# Mutating a minibinder against the bacterial protein SpoVG

Target, the putative septation protein SpoVG: MEITKVEIRPMRNEGNLKAFCSVIFDDVFIVHSVKVIQGKEGLFVAMPSREVGKGEFRDIAHPIDNDFRLKLEKMVLERYHEEVKKSEEGEEILTEDITL

Starting binder, 64 residues: SREEREFRLLKKFLNKLMREQYGMSAKQARNFVAEFKSADEIKEFLRKFVGGYKEQYEEFLREQ

Backbone model:
């Protein structure tokens, strides 16, 4: 199973939710509502979940293989940082008004 | 106009969705919704990042 595309929408505002994500597998299957979250030990990737009790949540889609879970997290966070960097560079380009 | 009404309704829906399902405060949801300039922009966001939104939106409309 290959992760074939990661879509990222970074949040512009303060808070622990840092981005909305969607992940496409083998070019044929998409998982929506994946999130990049600021935790105590750094950023992590939260899978889509539903509330199953007061304050308790259960993932509705998630990796079951540990190596795949680590690969997914790495790929999502790499794409997140790329999108944040592009967003910051785009703002600098607009303020300088320089075109080549 | 129909487009202005649709945009207003989609903004209300997006605000509710962000507060109730994504844990945003009233301020955070208001600021996030303000980033969108048209109904089409909201629909594109919902299509790309929020699975199954159409059924939820239809239920929301029945409540309006």
């Amino acid at each position: 199973m290959e992760i074939t595309k990661v879509e990222i929408r970074p949040m512009r505002n303060e808070g622990n939710l840092k981005a909305f994500c969607s992940v496409i597998f083998d070019d044929v299957f998409i998982v929506h509502s994946v999130k990049v979250i600021q935790g105590k030990e750094g950023l992590f990737v939260a899978m889509p979940s539903r509330e199953v009790g007061k304050g308790e949540f259960r993932d509705i889609a998630h990796p079951i293989d540990n190596d795949f879970r680590l690969k997914l997290e790495k790929m999502v966070l790499e794409r997140y940082h790329e999108e944040v960097k592009k967003s910051e560079e785009g703002e600098e380009i607009l303020t300088e008004d320089i075109t080549l | 106009s129909r487009e202005e009404r649709e945009f207003r309704l989609l903004k209300k829906f997006l605000n509710k969705l962000m507060r109730e399902q994504y844990g945003m405060s009233a301020k955070q949801a208001r600021n996030f919704v303000a980033e969108f300039k048209s109904a089409d922009e909201i629909k594109e966001f919902l299509r790309k990042f929020v699975g199954g939104y159409k059924e939820q939106y239809e239920e929301f409309l029945r409540e309006q």

The site spans target strand residues E7 to P10, F20 to S22 and K35, plus neighbouring loops. Binder residues M18, Y22, F32, F45 and F49 initially gather around target F20, while binder E35 and K48 form salt bridges with target R9 and E7.

All structures and outcomes are computed rather than measured, with each mutation's effect inferred from how a model scores the predicted interface. Each round modifies the incumbent, the best design so far. Mutations always refer to the binder.

## Round 1: N31I and E35Q

With N31I and E35Q, both in helix 2, the modelled interaction gets weaker. I31 rests against target N13, which N31 only grazes, but neutral Q35 loses the salt bridge to target R9. That loss may outweigh the added packing. The starting design remains the incumbent.

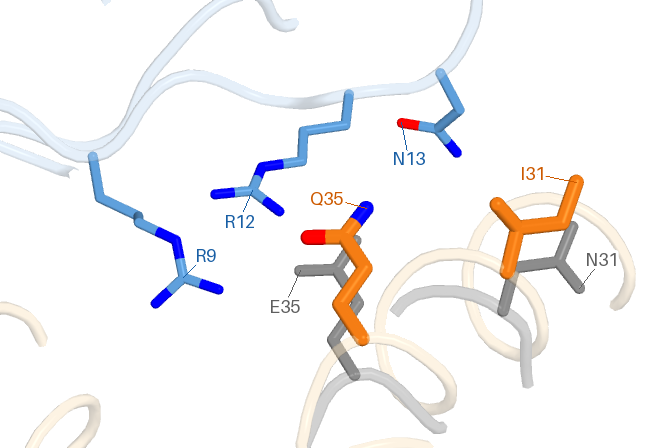
E35Q and N31I near target R9, R12 and N13, with old side chains gray, new ones orange and target residues blue. The close-ups each come from a single predicted structure, whose polar contacts are dashed; the text follows the consensus of the predictions, so the two can differ.

## Round 2: R47N and F49L

The helix 3 pair R47N and F49L is far inferior by the score and is dropped. The model cannot place this variant reliably. R47 hardly reaches target H32, whereas F49 lies against target E7, I8, R9, F20 and C21, so losing its broad ring is the likelier cause.

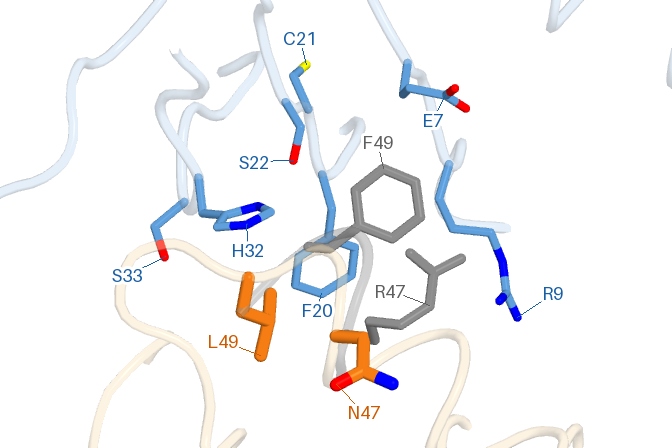
F49L and R47N, overlaid on the earlier pose, near target R9, F20 and H32.

## Round 3: M18E and N31D

M18E and N31D make the binder much less likely to bind, by the model, and are discarded. No dependable pose emerges. M18, in helix 1, covers target F20, and a carboxylate probably suits that nonpolar surface poorly, although D31 may contribute.

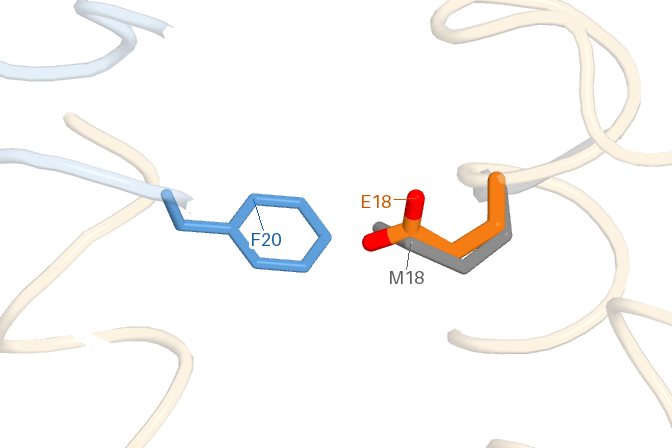
M18E, overlaid on the earlier pose, beside target F20.

## Round 4: M24L and F32W

The predicted effect of M24L and F32W is positive, giving a new incumbent. W32 keeps the phenylalanine's contacts with target M11 and F20 and extends to R9, plausibly because its larger ring covers more surface. Loop residue L24 only brushes target M11 and L17, while binder Y22 gains packing against L17.

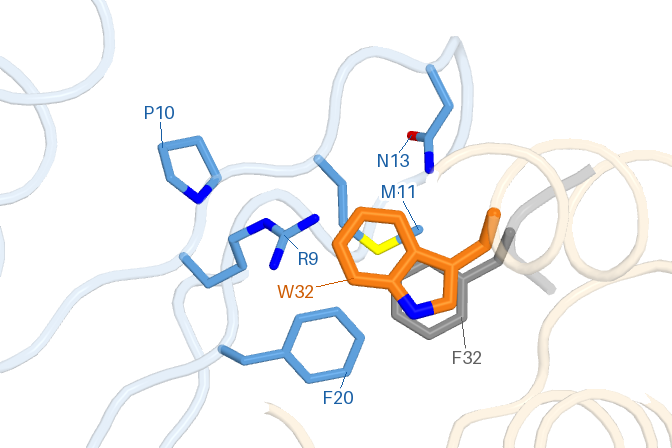
F32W among target R9, M11 and F20.

## Round 5: F36L and F49Y

Adding F36L and F49Y greatly weakens the modelled interaction, and neither is kept. The smaller L36, in a loop, largely withdraws from target R9. Y49 retains all the phenylalanine's contacts, so any cost there, such as burying a hydroxyl, is not evident from them.

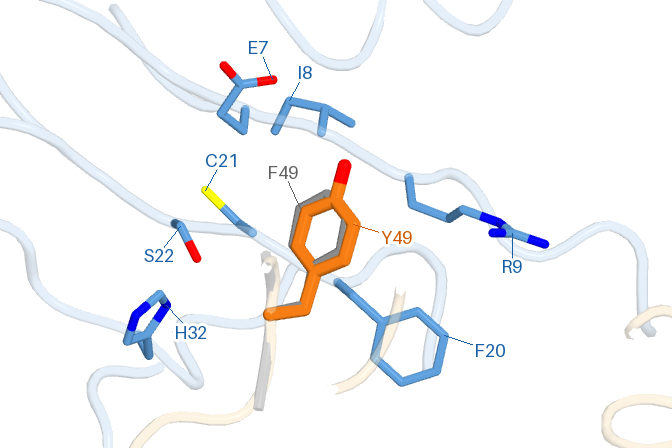
F49Y beside target E7, I8, R9, F20 and C21.

## Round 6: Q28E and K48L

The variant carrying Q28E and K48L is superior by the score and becomes the incumbent. In helix 2, E28 hydrogen-bonds to the backbone of target G15, which Q28 only skims. K48 already lacks its original salt bridge, and L48 preserves its backbone hydrogen bonds to target S22 and H32, so replacing lysine may cost little.

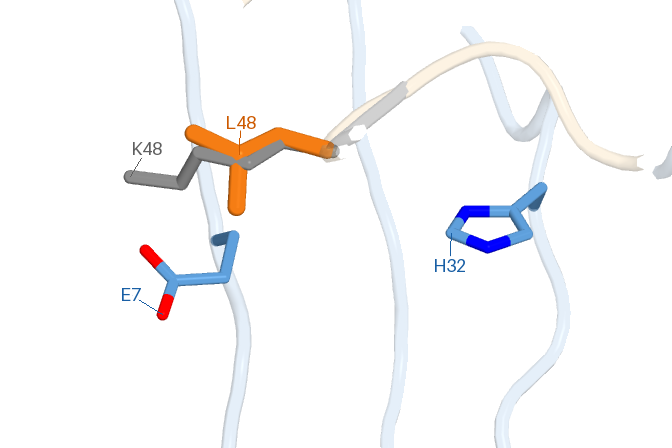
K48L near target E7 and H32.

## Round 7: L48R and K54P

With L48R and K54P, the binder is more likely to bind, by the model, and both are carried forward. R48 keeps the backbone bonds and restores a salt bridge to target E7, a plausible source of the gain. Position 54, in helix 4, has no lasting target contact before or after. Binder G51 gains a backbone hydrogen bond to target S33, while E28 loses its bond to G15.

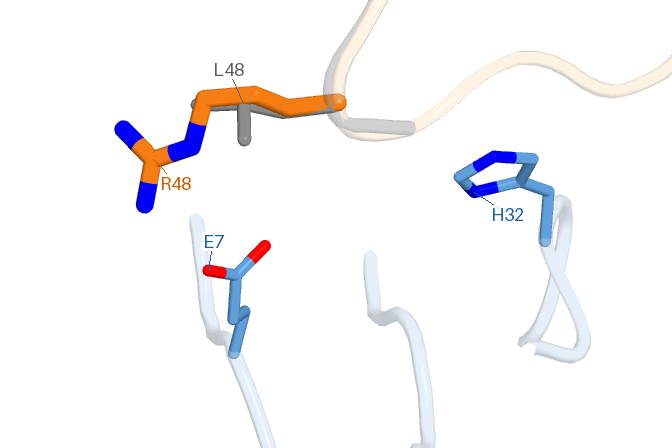
L48R near target E7 and H32.

## Round 8: Y22F and W32M

Y22F with W32M has a strongly negative predicted effect, so the incumbent stands. F22 trades contact with target L17 for S33. M32 holds target M11 but loses R9 and F20, and binder F36 also leaves R9. Thinner aromatic packing probably outweighs a renewed salt bridge from binder E35 to R9.

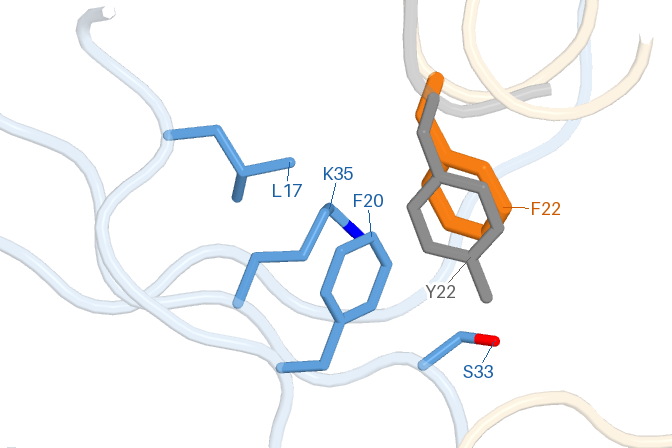
Y22F among target L17, F20, S33 and K35.

## Round 9: E35D and F49M

By the score, E35D with F49M is far inferior, and the pair is rejected. D35 forms salt bridges with target R9 and R12, where the incumbent's E35 makes little contact. M49, however, loses packing on target R9 and F20 and the backbone bond to S33. The charge pairs apparently cannot compensate.

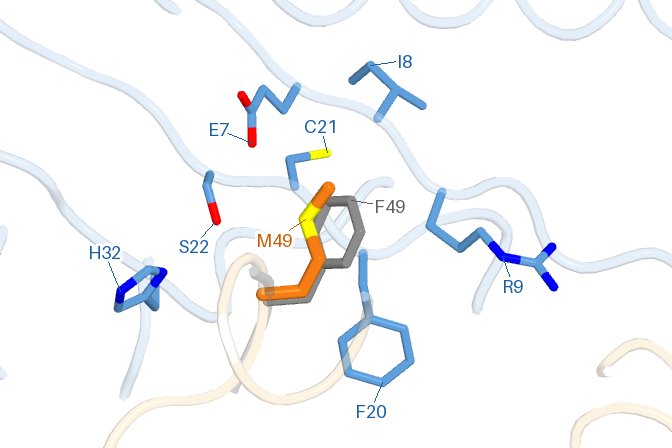
F49M near target E7, R9, F20 and C21.

## Round 10: W32M and R47K

The modelled interaction gets much weaker with W32M and R47K, which are set aside. M32 touches target M11 and F20 but misses R9, and binder Y22 loses target L17 and K35. Because R47K conserves charge at a marginal contact, suspicion falls mainly on the missing tryptophan.

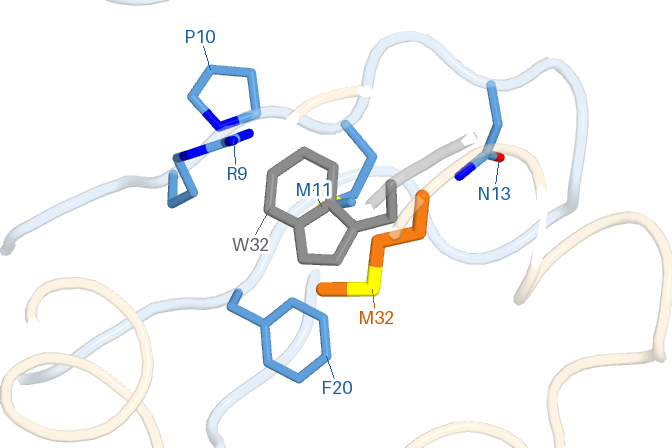
W32M among target R9, M11 and F20.

## Round 11: E28V and V50Q

E28V and V50Q leave the binder less likely to bind, by the model, and are not adopted. Position 28 stays at the fringe of target M11 and N13, and loop position 50 at the fringe of H32 and S33. These faint contacts do not explain the decline.

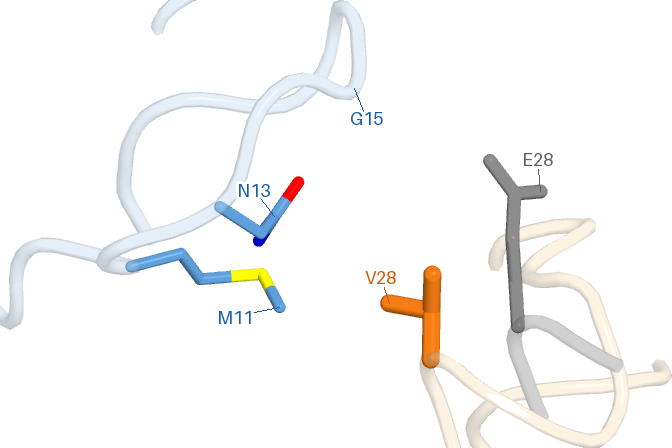
E28V near target M11, N13 and G15.

## Round 12: W32F and R47E

For W32F and R47E, the predicted effect is negative, and the incumbent is retained. F32 covers target M11 and F20 without reaching R9, again suggesting that tryptophan's size matters. E47 stays peripheral to target H32, though its reversed charge could also play a part.

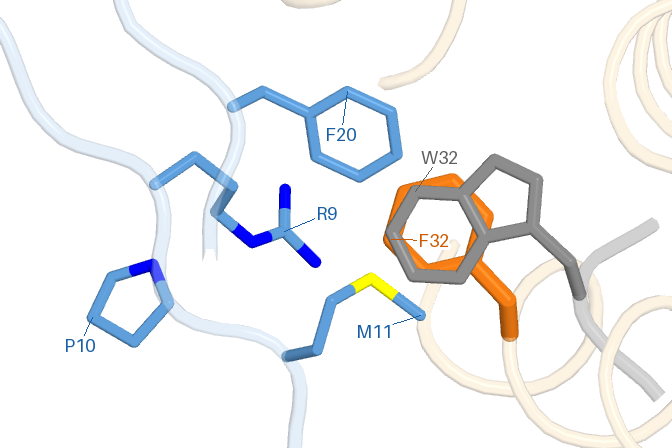
W32F among target R9, M11 and F20.

## Round 13: L24D and E35Q

Combining L24D and E35Q makes binding far less likely, by the model, so both are abandoned. L24 by now sits against target M11 and L17, whereas D24 makes no persistent contact, as expected of a charge facing a hydrophobic patch. Q35 gains contacts with target M11 and R12, but binder W32 loses R9.

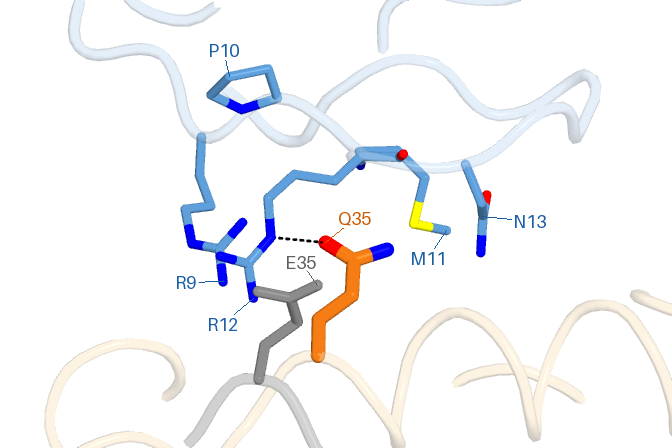
E35Q near target R9, M11 and R12.

## Round 14: F36M and F45M

The F36M and F45M variant scores far below the incumbent, which stays. Its docking is uncertain. Both phenylalanines lie against target R9, and F45, in helix 3, also meets F20. Flexible methionines may replace these flat rings poorly.

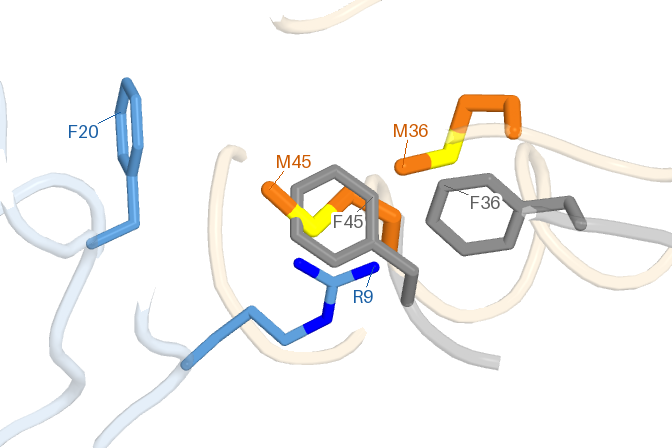
F45M and F36M near target R9 and F20.

## Round 15: R48P and V50I

R48P and V50I have a large negative predicted effect and are left out. The model finds no convincing binding mode. Proline cannot form the salt bridge to target E7 and may distort the backbone that bonds to S22 and H32. The conservative change at peripheral V50 seems less likely to be responsible.

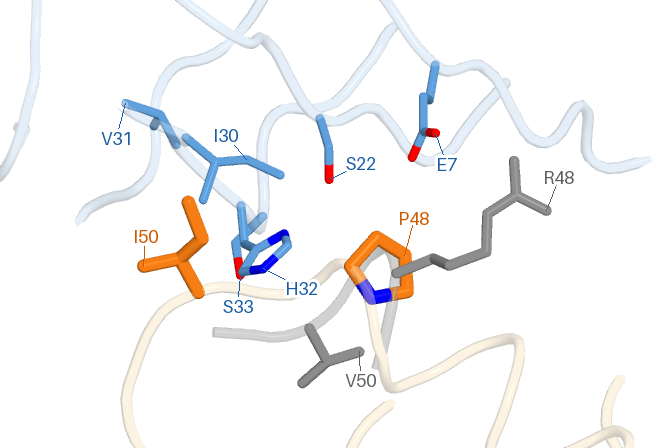
R48P and V50I, overlaid on the earlier pose, near target E7, S22, H32 and S33.

## Round 16: Y22L and F45W

With Y22L and F45W, the modelled interaction weakens sharply, and the incumbent is unchanged. The new contacts cannot be trusted. Leucine may be too short to span target L17, F20 and K35 as Y22 does, or tryptophan too bulky for the place F45 occupies against R9 and F20.

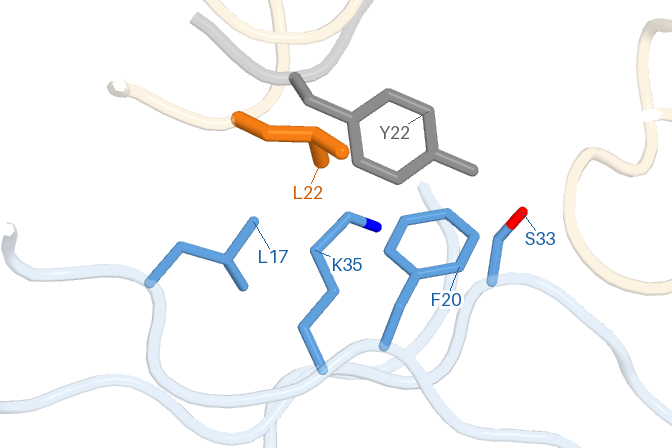
Y22L near target L17, F20 and K35.

## The resulting design

The best design, from round 7, carries M24L, Q28E, F32W, K48R and K54P. It is far superior to the start by the score, and its interface is predicted with confidence.

Its sequence: SREEREFRLLKKFLNKLMREQYGLSAKEARNWVAEFKSADEIKEFLRRFVGGYPEQYEEFLREQ

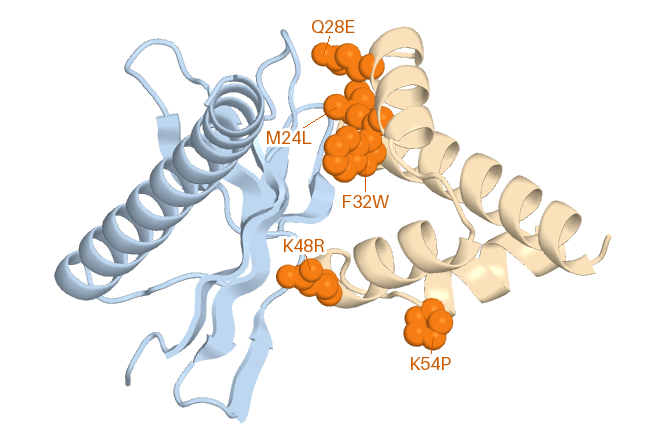
The final complex, with the target pale blue, the binder pale orange and side chains that differ from the start as orange spheres.

## What the target wants from a binder

The predictions favor a largely aromatic surface over target R9, M11, L17 and F20. In the binder, this means tyrosine at 22, tryptophan at 32 and phenylalanine at 36, 45 and 49, flanked by nonpolar M18 and L24. They also favor arginine at 48, opposite target E7, and backbone hydrogen bonds from positions 48, 49 and 51 to target S22, H32 and S33.

The changes to avoid, by the model, are acidic residues at 18 or 24, proline at 48, smaller side chains at the aromatic positions, and salt bridges gained at the expense of ring packing. Tyrosine at 49 and tryptophan at 45 also appear only in much inferior variants. Because mutations come in pairs throughout, each single-position preference remains an inference.